The target was a DUF2493 domain-containing protein from Pseudobacteroides.

Target sequence: MKVLVSGSRFYRDYQKILAVVKSLNIDLIIAGGCRGADTLAVRAARQCGISFIEYPADWQRFGKSAGPIRNAQMIKMEKPDLVLFFHENLSCSKGTVDMLHRVIEANIPYKIFT

Starting minibinder sequence: MTDEEKIAAFLRRVKRGKVSDKQARKYVKSLSLANLVRVFQRIGYIVEDGPEPLTPAERYRLLRVADIVFDVLAEMNQ

Backbone model:
């Protein structure tokens, strides 16, 4: 199963991410390369011996469009079976909203953790 | 009124402090999945890219509604 992780740059609950990762039969973790949930997901993958791939946004080349472009790449190139959102309370980032919109439009299964 | 206009009107009331958490949750639960996403997108725009700066109270009230949208989406996707 290929799992895409998305979430807040300020998400800190590594134990929750790790527990969720261990509860699933994951072959590949796909992450955006940002701080927070993305970094913790890659750390969990390494701890569990799970393969991972990172898609960092090219802010220098694409400016404000870099996040949406990277999100579209992740969906198109990897075709994840499940998307996990790790939400920080009292936050609403354009990147998370953009990914959620794409996941719903593509009818990809997802779960939200706070 | 269009769905977009209804959402904009609701969020103006939220900014003004005229919507309780209970009222917000009831409204959000009544929305289609597509409209839940639109509420989310509108809040993100207002908070990050909006033409007017928000007071701390206005920002808090909008972000609180975004949390409620996440909660409802999580419940729908159990």
């Amino acid at each position: 199963m290929k799992v895409l992780v998305s979430g807040s740059r300020f998400y800190r609950d590594y134990q929750k991410i790790l527990a969720v990762v261990k509860s699933l039969n994951i072959d590949l973790i796909i992450a955006g390369g940002c701080r927070g949930a993305d970094t913790l997901a890659v750390r969990a993958a390494r701890q569990c011996g799970i393969s991972f791939i990172e898609y960092p946004a090219d802010w220098q080349r694409f400016g404000k469009s870099a996040g949406p472009i990277r999100n579209a790449q992740m969906i198109k190139m990897e075709k994840p079976d499940l998307v996990l959102f790790f939400h920080e309370n009292l936050s609403c980032s354009k990147g998370t909203v953009d990914m959620l919109h794409r996941v719903i439009e593509a009818n990809i299964p997802y779960k939200i953790f706070t | 009124m269009t769905d977009e206009e209804k959402i904009a009107a609701f969020l103006r009331r939220v900014k003004r402090g005229k919507v309780s958490d209970k009222q917000a949750r009831k409204y959000v639960k009544s929305l289609s999945l597509a409209n839940l996403v639109r509420v989310f997108q509108r809040i993100g725009y207002i908070v990050e890219d909006g033409p007017e700066p928000l007071t701390p109270a206005e920002r808090y009230r909008l972000l609180r509604v975004a949390d409620i949208v996440f909660d409802v989406l999580a419940e729908m996707n159990q």

All structures and binding outcomes described here were predicted by computation, and none was measured.

## Step 1: positions 22 and 33

The starting binder, which served as the first working design, received K to E at position 22 and L to I at position 33. Predicted binding was essentially unchanged, and neither replacement was kept. Position 22, in helix 2, made no steady target contact with either charge. In helix 3, I33 rested against target I104 as leucine had, suggesting that either hydrophobic isomer could serve there.

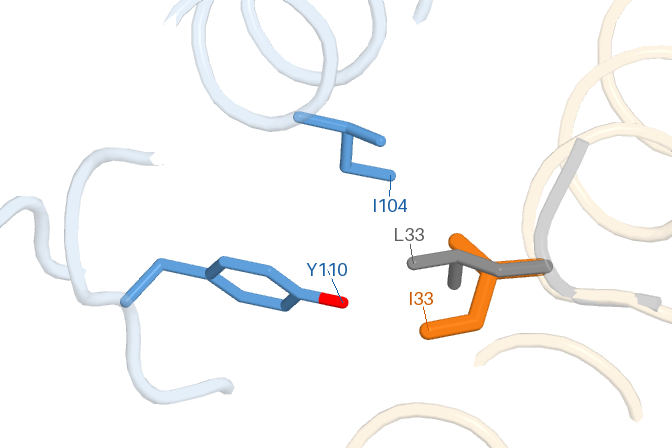
L to I at position 33 near target I104 and Y110, with the old side chain in gray, the new one in orange and target residues in blue. Only one of the repeated predictions is pictured each time, with dashes for its possible hydrogen bonds; the discussion ignores those that don't recur across predictions.

## Step 2: positions 63 and 66

Combining L to P at position 63 with A to L at position 66 gave a large predicted loss, and the pair was dropped. In helix 4 of the working design, L63 lay against target L90, S91 and C92, and A66 also met C92. The variant could not be placed confidently on the target. Proline lacks the backbone amide hydrogen that a helix uses, making it a plausible cause, although this step did not separate the replacements.

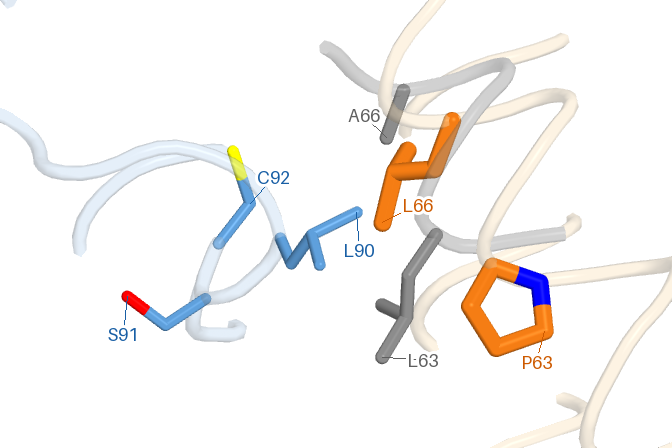
L to P at position 63 and A to L at position 66, with target L90, S91 and C92.

## Step 3: positions 40 and 73

F to V at position 40 and L to W at position 73 together produced a large predicted loss and were discarded. Binder F40 had covered target C92, V97 and L100, while L73 had touched target I112. No reliable binding arrangement emerged for the variant. Valine may have left a gap, tryptophan may have crowded the interface, or both may have contributed.

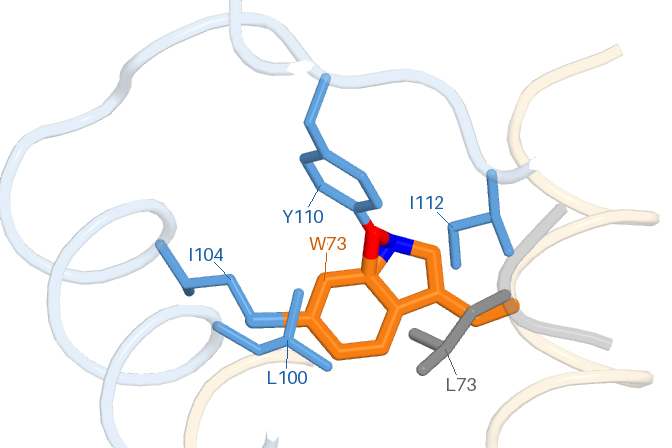
L to W at position 73, with target L100, I104, Y110 and I112.

## Step 4: position 63

L to E at position 63 made little difference to predicted binding and was not adopted. Glutamate kept leucine's contact with target L90 but not those with S91 and C92, and binder F40 and I43 also lost touch with C92. The methylene groups of glutamate may have supplied enough packing against this target loop to make a fully hydrophobic side chain unnecessary.

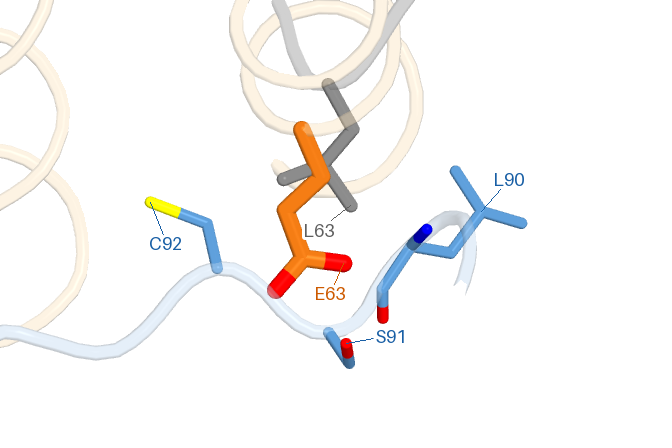
L to E at position 63, with target L90, S91 and C92.

## Step 5: positions 16 and 63

When R to N at position 16 accompanied L to E at position 63, the prediction stayed about level, and the working design was retained. Neither residue at position 16, in helix 1, engaged the target steadily. Binder E63 again met only target L90. Elsewhere, binder E48 gained contact with target S93 and a hydrogen bond to the K94 backbone, while binder I43 parted from target C92, with no evident net benefit.

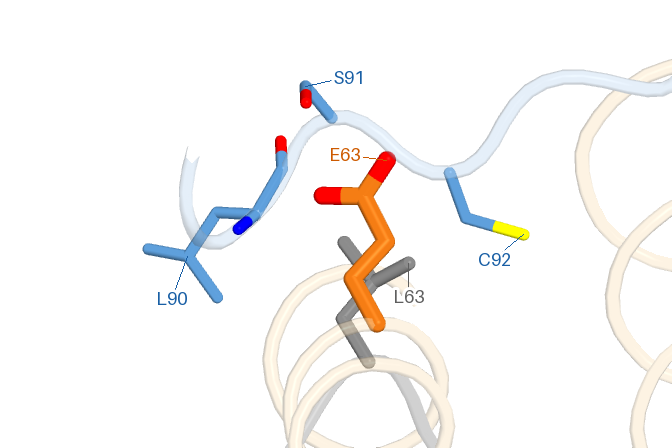
L to E at position 63 in this variant, beside target L90, S91 and C92.

## Step 6: positions 44 and 73

G to A at position 44 with L to I at position 73 brought a large predicted gain, and both entered the working design. G44 had only grazed target C92, whereas A44 lay against target K94. The contact at position 73 shifted from target I112 to Y110. Binder E48 added contact with target S93 and a hydrogen bond to the K94 backbone, and binder F70 reached target F85. Binder I43 and L63 lost their contacts with target C92 and S91, respectively.

Alanine favors a helix more than glycine does and may have steadied helix 3, while isoleucine may have fitted the target strand better. Neither was tested alone, so the credit belonged to the pair.

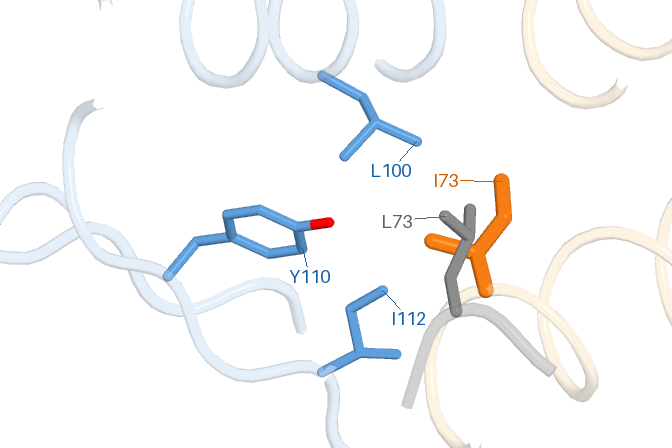
L to I at position 73, with target L100, Y110 and I112.

## Step 7: position 66

A to L at position 66, this time alone, yielded a predicted gain and was carried forward. Leucine contacted target C92 as alanine had, and its larger nonpolar side chain probably filled the space beside the loop more completely. Contacts along binder helix 3 also shifted: V37 reached target I104, F40 exchanged target C92 for H101, A44 exchanged target K94 for V97, and Q41 left V97. The result pointed toward proline as the problem in step 2, although the surrounding sequence had since changed.

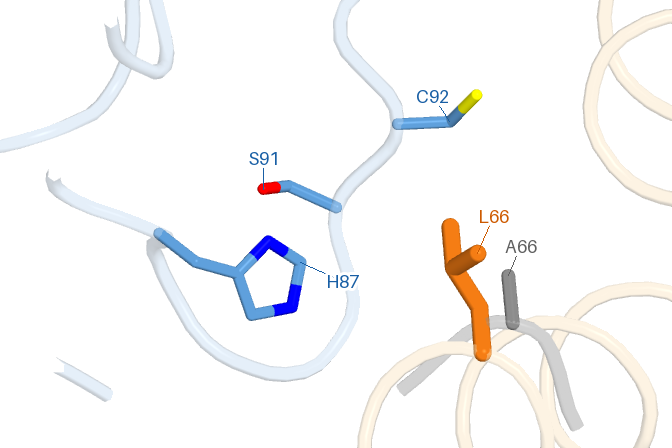
A to L at position 66, with target H87, S91 and C92.

## Step 8: positions 70 and 73

This step paired F to Y at position 70 with I to F at position 73. A predicted loss followed, and neither was kept. In the working design, F70 touched target H87 and L100, and I73 touched target Y110 and I112. Y70 instead met target H87, T96 and I112, while F73 lay against target L100 and I104 and formed a backbone hydrogen bond with Y110.

Binder V37 and F40 lost their contacts with target I104 and H101, respectively, and binder D71 lost a hydrogen bond to target T114. The added bulk may have displaced neighboring parts of the interface, but neither replacement could be singled out.

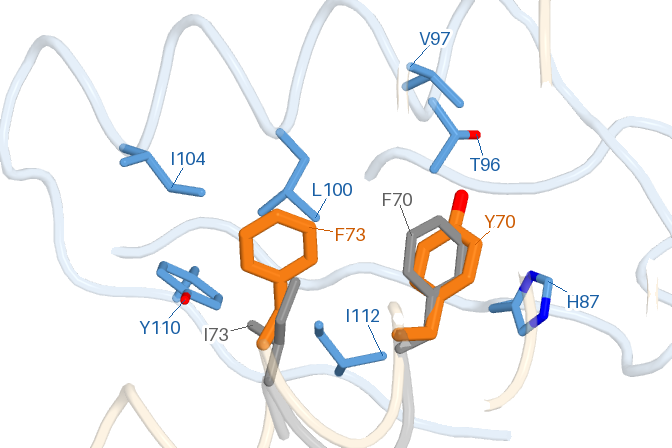
F to Y at position 70 and I to F at position 73, with target H87, T96, L100, I104, Y110 and I112.

## Step 9: position 77

N to W at position 77 led to a large predicted loss and was rejected. Binder N77 had rested against target Y110 and hydrogen-bonded to its backbone. With tryptophan, the binder's placement became uncertain. A small amide is well suited to pairing with the exposed backbone of a strand, and the bulky indole probably could not reproduce that geometry.

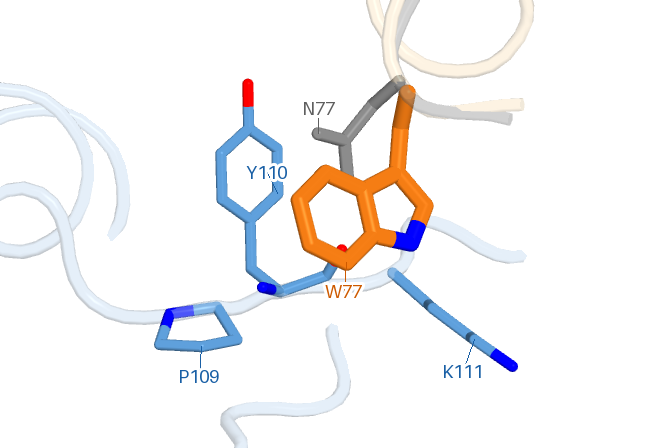
N to W at position 77, overlaid on the working design's pose, with target P109, Y110 and K111.

## Step 10: positions 73 and 77

I to W at position 73 was combined with N to W at position 77. The predicted loss was large, and the working design stood. Binder I73 had contacted target Y110 and I112, next to the hydrogen bond made by N77, but the variant gave no dependable complex. Since W77 alone had caused a large loss, the effect of W73 could not be judged, beyond its failure to compensate.

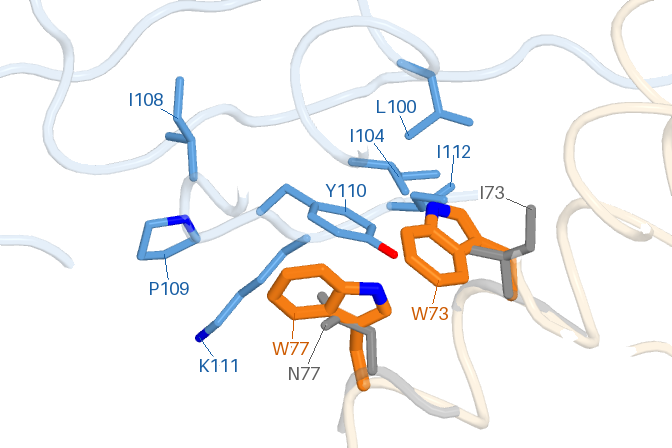
I to W at position 73 and N to W at position 77, overlaid on the working design's pose, with target L100, I104, Y110 and I112.

## Step 11: position 60

With Y to L at position 60, predicted binding held roughly steady, and tyrosine was retained. Y60 had packed against target L90, which the shorter leucine only brushed. Weakening this contact had little apparent cost, suggesting that the aromatic ring contributed little.

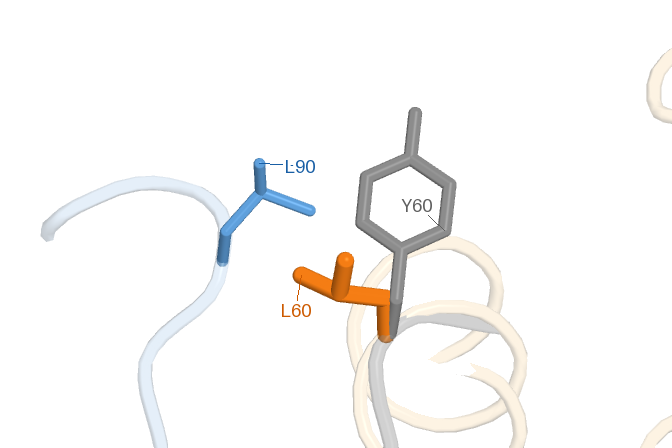
Y to L at position 60, with target L90.

## Step 12: position 34

A to S at position 34 gave neither a clear predicted gain nor a loss and was not taken forward. Although it sat in helix 3 beside binder L33, this position made no persistent target contact with either residue. The added hydroxyl apparently had no partner across the interface.

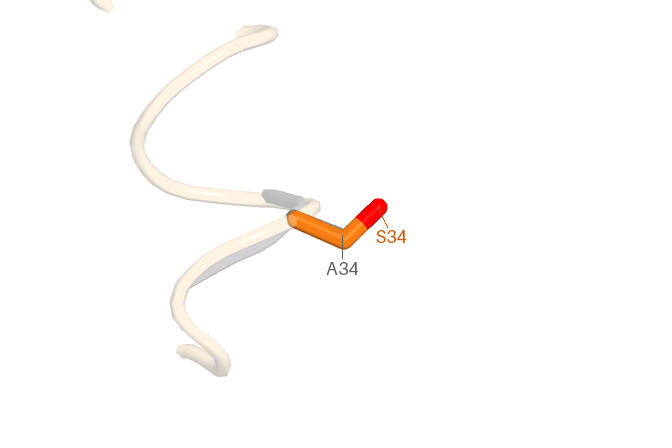
A to S at position 34, with no target residue near enough to be drawn.

## Step 13: position 40

F to L at position 40 produced a predicted gain and joined the working design. Phenylalanine had touched target V97, L100 and H101, whereas leucine touched only V97. Binder F70 moved off target L100 and onto T96 and I112, while binder V37 and A44 lost contact with target I104 and V97, respectively. The gain thus came despite narrower contact at the replaced position. One interpretation was that leucine kept a hydrophobic contact with the target helix while allowing F70 to settle more favorably.

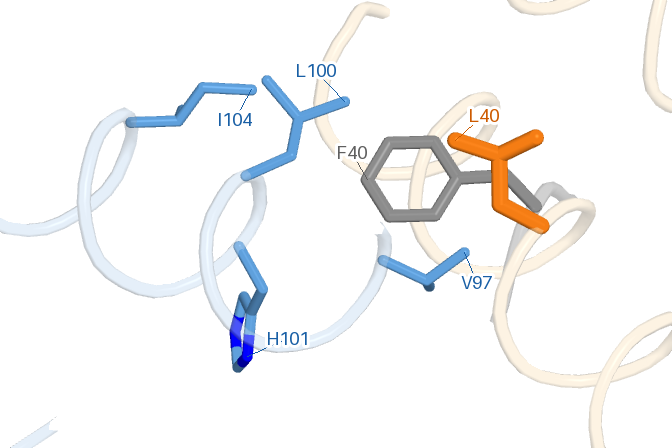
F to L at position 40, with target V97, L100, H101 and I104.

## Step 14: positions 37 and 60

V to K at position 37 together with Y to K at position 60 caused a large predicted loss, and both were set aside. Binder V37 had lain against target H101, and binder Y60 against target L90. The variant had no well-defined position on the target. Partly burying a charge at either site could have been costly. The tolerance for leucine at position 60 cast some suspicion on K37, but did not show that position 60 would accept lysine.

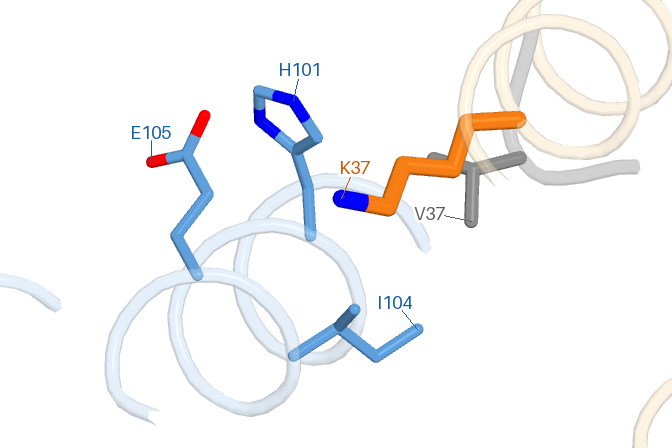
V to K at position 37, with target H101, I104 and E105.

## Step 15: position 48

For E to K at position 48, the outcome was a large predicted loss, so glutamate stayed. Binder E48, in helix 3, had rested against target K94, which also formed a salt bridge with binder D49. The variant's contacts could not be assigned with confidence. Reversing the charge probably turned attraction to K94 into repulsion, even though E48 itself had made a packing contact rather than a salt bridge.

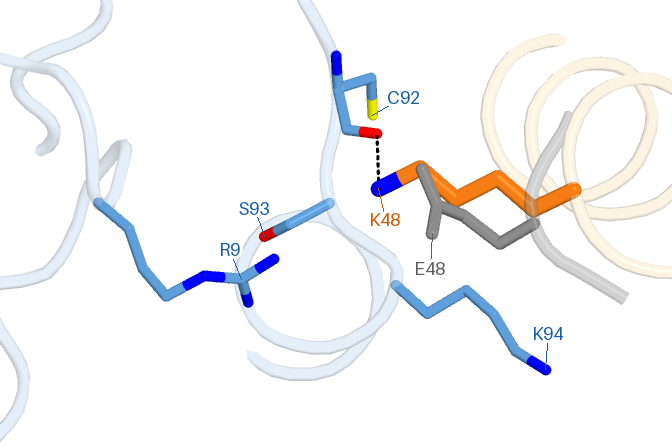
E to K at position 48, with target R9, C92, S93 and K94.

## Step 16: position 73

I to V at position 73 left predicted binding much as it was, and isoleucine remained in the working design. Valine preserved the contacts with target Y110 and I112. Both side chains are nonpolar and branch at the beta carbon, and the extra carbon of isoleucine appeared dispensable against this strand.

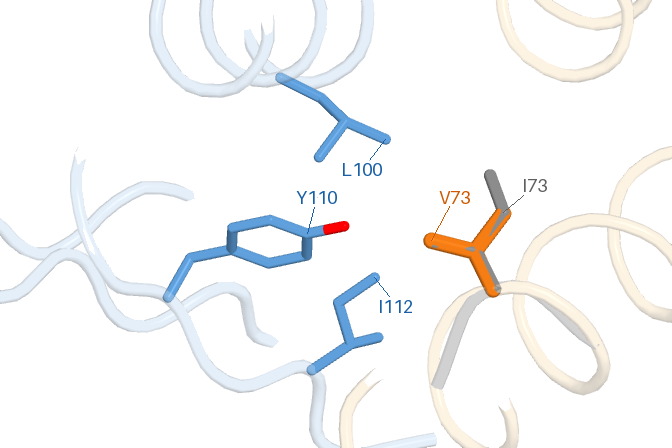
I to V at position 73, with target L100, Y110 and I112.

## Step 17: position 70

F to E at position 70 resulted in a large predicted loss and was not kept. Binder F70 had sat among target H87, T96 and I112, where the target's strands met its helix. No trustworthy pose was obtained with glutamate. The replacement removed a broad nonpolar surface and probably put a carboxylate where it could not be well hydrated.

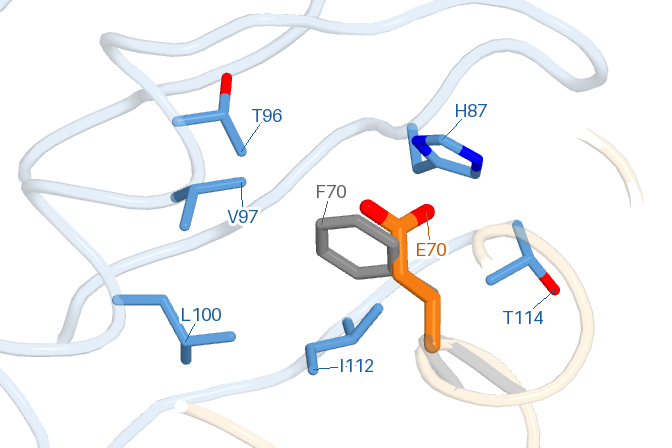
F to E at position 70, overlaid on the working design's pose, with target H87, T96, L100 and I112.

## Step 18: position 40

L to W at position 40 incurred a large predicted loss, leaving the working design unchanged. Binder L40 had fitted against target V97, whereas the tryptophan variant could not be positioned reliably. Together with the advantage of leucine over phenylalanine, this suggested limited room against the target helix, with larger rings increasingly hard to accommodate.

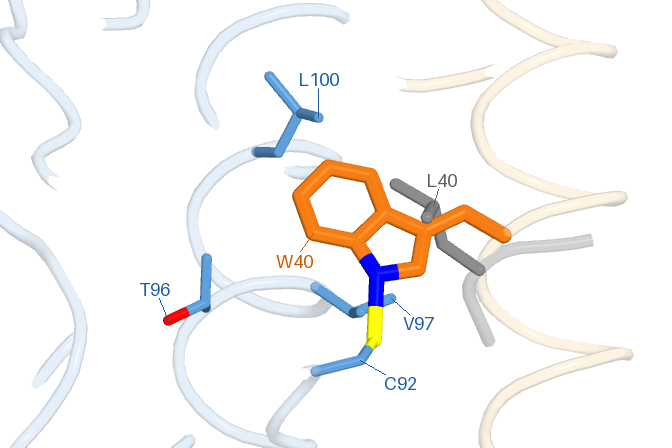
L to W at position 40, with target C92, T96, V97 and L100.

## The final design

The best design overall was the one from step 13. It carried G to A at position 44, L to I at position 73, A to L at position 66 and F to L at position 40. It showed a large predicted gain over the start, and its interface was modelled with confidence.

Final sequence: MTDEEKIAAFLRRVKRGKVSDKQARKYVKSLSLANLVRVLQRIAYIVEDGPEPLTPAERYRLLRVLDIVFDVIAEMNQ

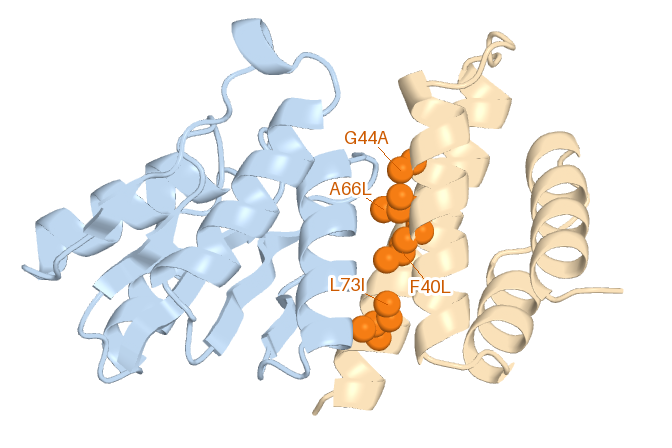
The whole final complex, with the target in pale blue, the binder in pale orange and side chains that differ from the start as orange spheres.

## What the predictions favored

Binder helices 3 and 4 carried the interface. On helix 3, the predictions favored a medium-sized aliphatic residue at position 40, facing target V97, with leucine preferred to phenylalanine or tryptophan. Nonpolar L33 and V37 met target I104 and H101, and the acidic pair E48 and D49 faced target K94, although D49 was never varied. Alanine at position 44 was favored jointly with isoleucine at 73.

On helix 4, the predictions favored leucine at position 66 against target C92, phenylalanine at 70 against target H87, T96 and I112, and isoleucine or valine at 73 against target Y110 and I112. Hydrogen bonds accompanied this packing, from binder N77 to the target Y110 backbone, from binder D67 to target H87 and the L90 backbone, and from binder D71 to target T114. Of these polar residues, only N77 was tested. Positions 16, 22, 33 and 34 tolerated the replacements tried, and positions 60 and 63 accepted leucine and glutamate, respectively.

The clearest choices to avoid were tryptophan at 40 or 77, lysine at 48 and glutamate at 70, each of which gave a large predicted loss alone. Proline at 63, valine at 40, lysine at 37 or 60, tyrosine at 70 and aromatic residues at 73 appeared only in unfavorable pairs, so their individual effects remained less certain.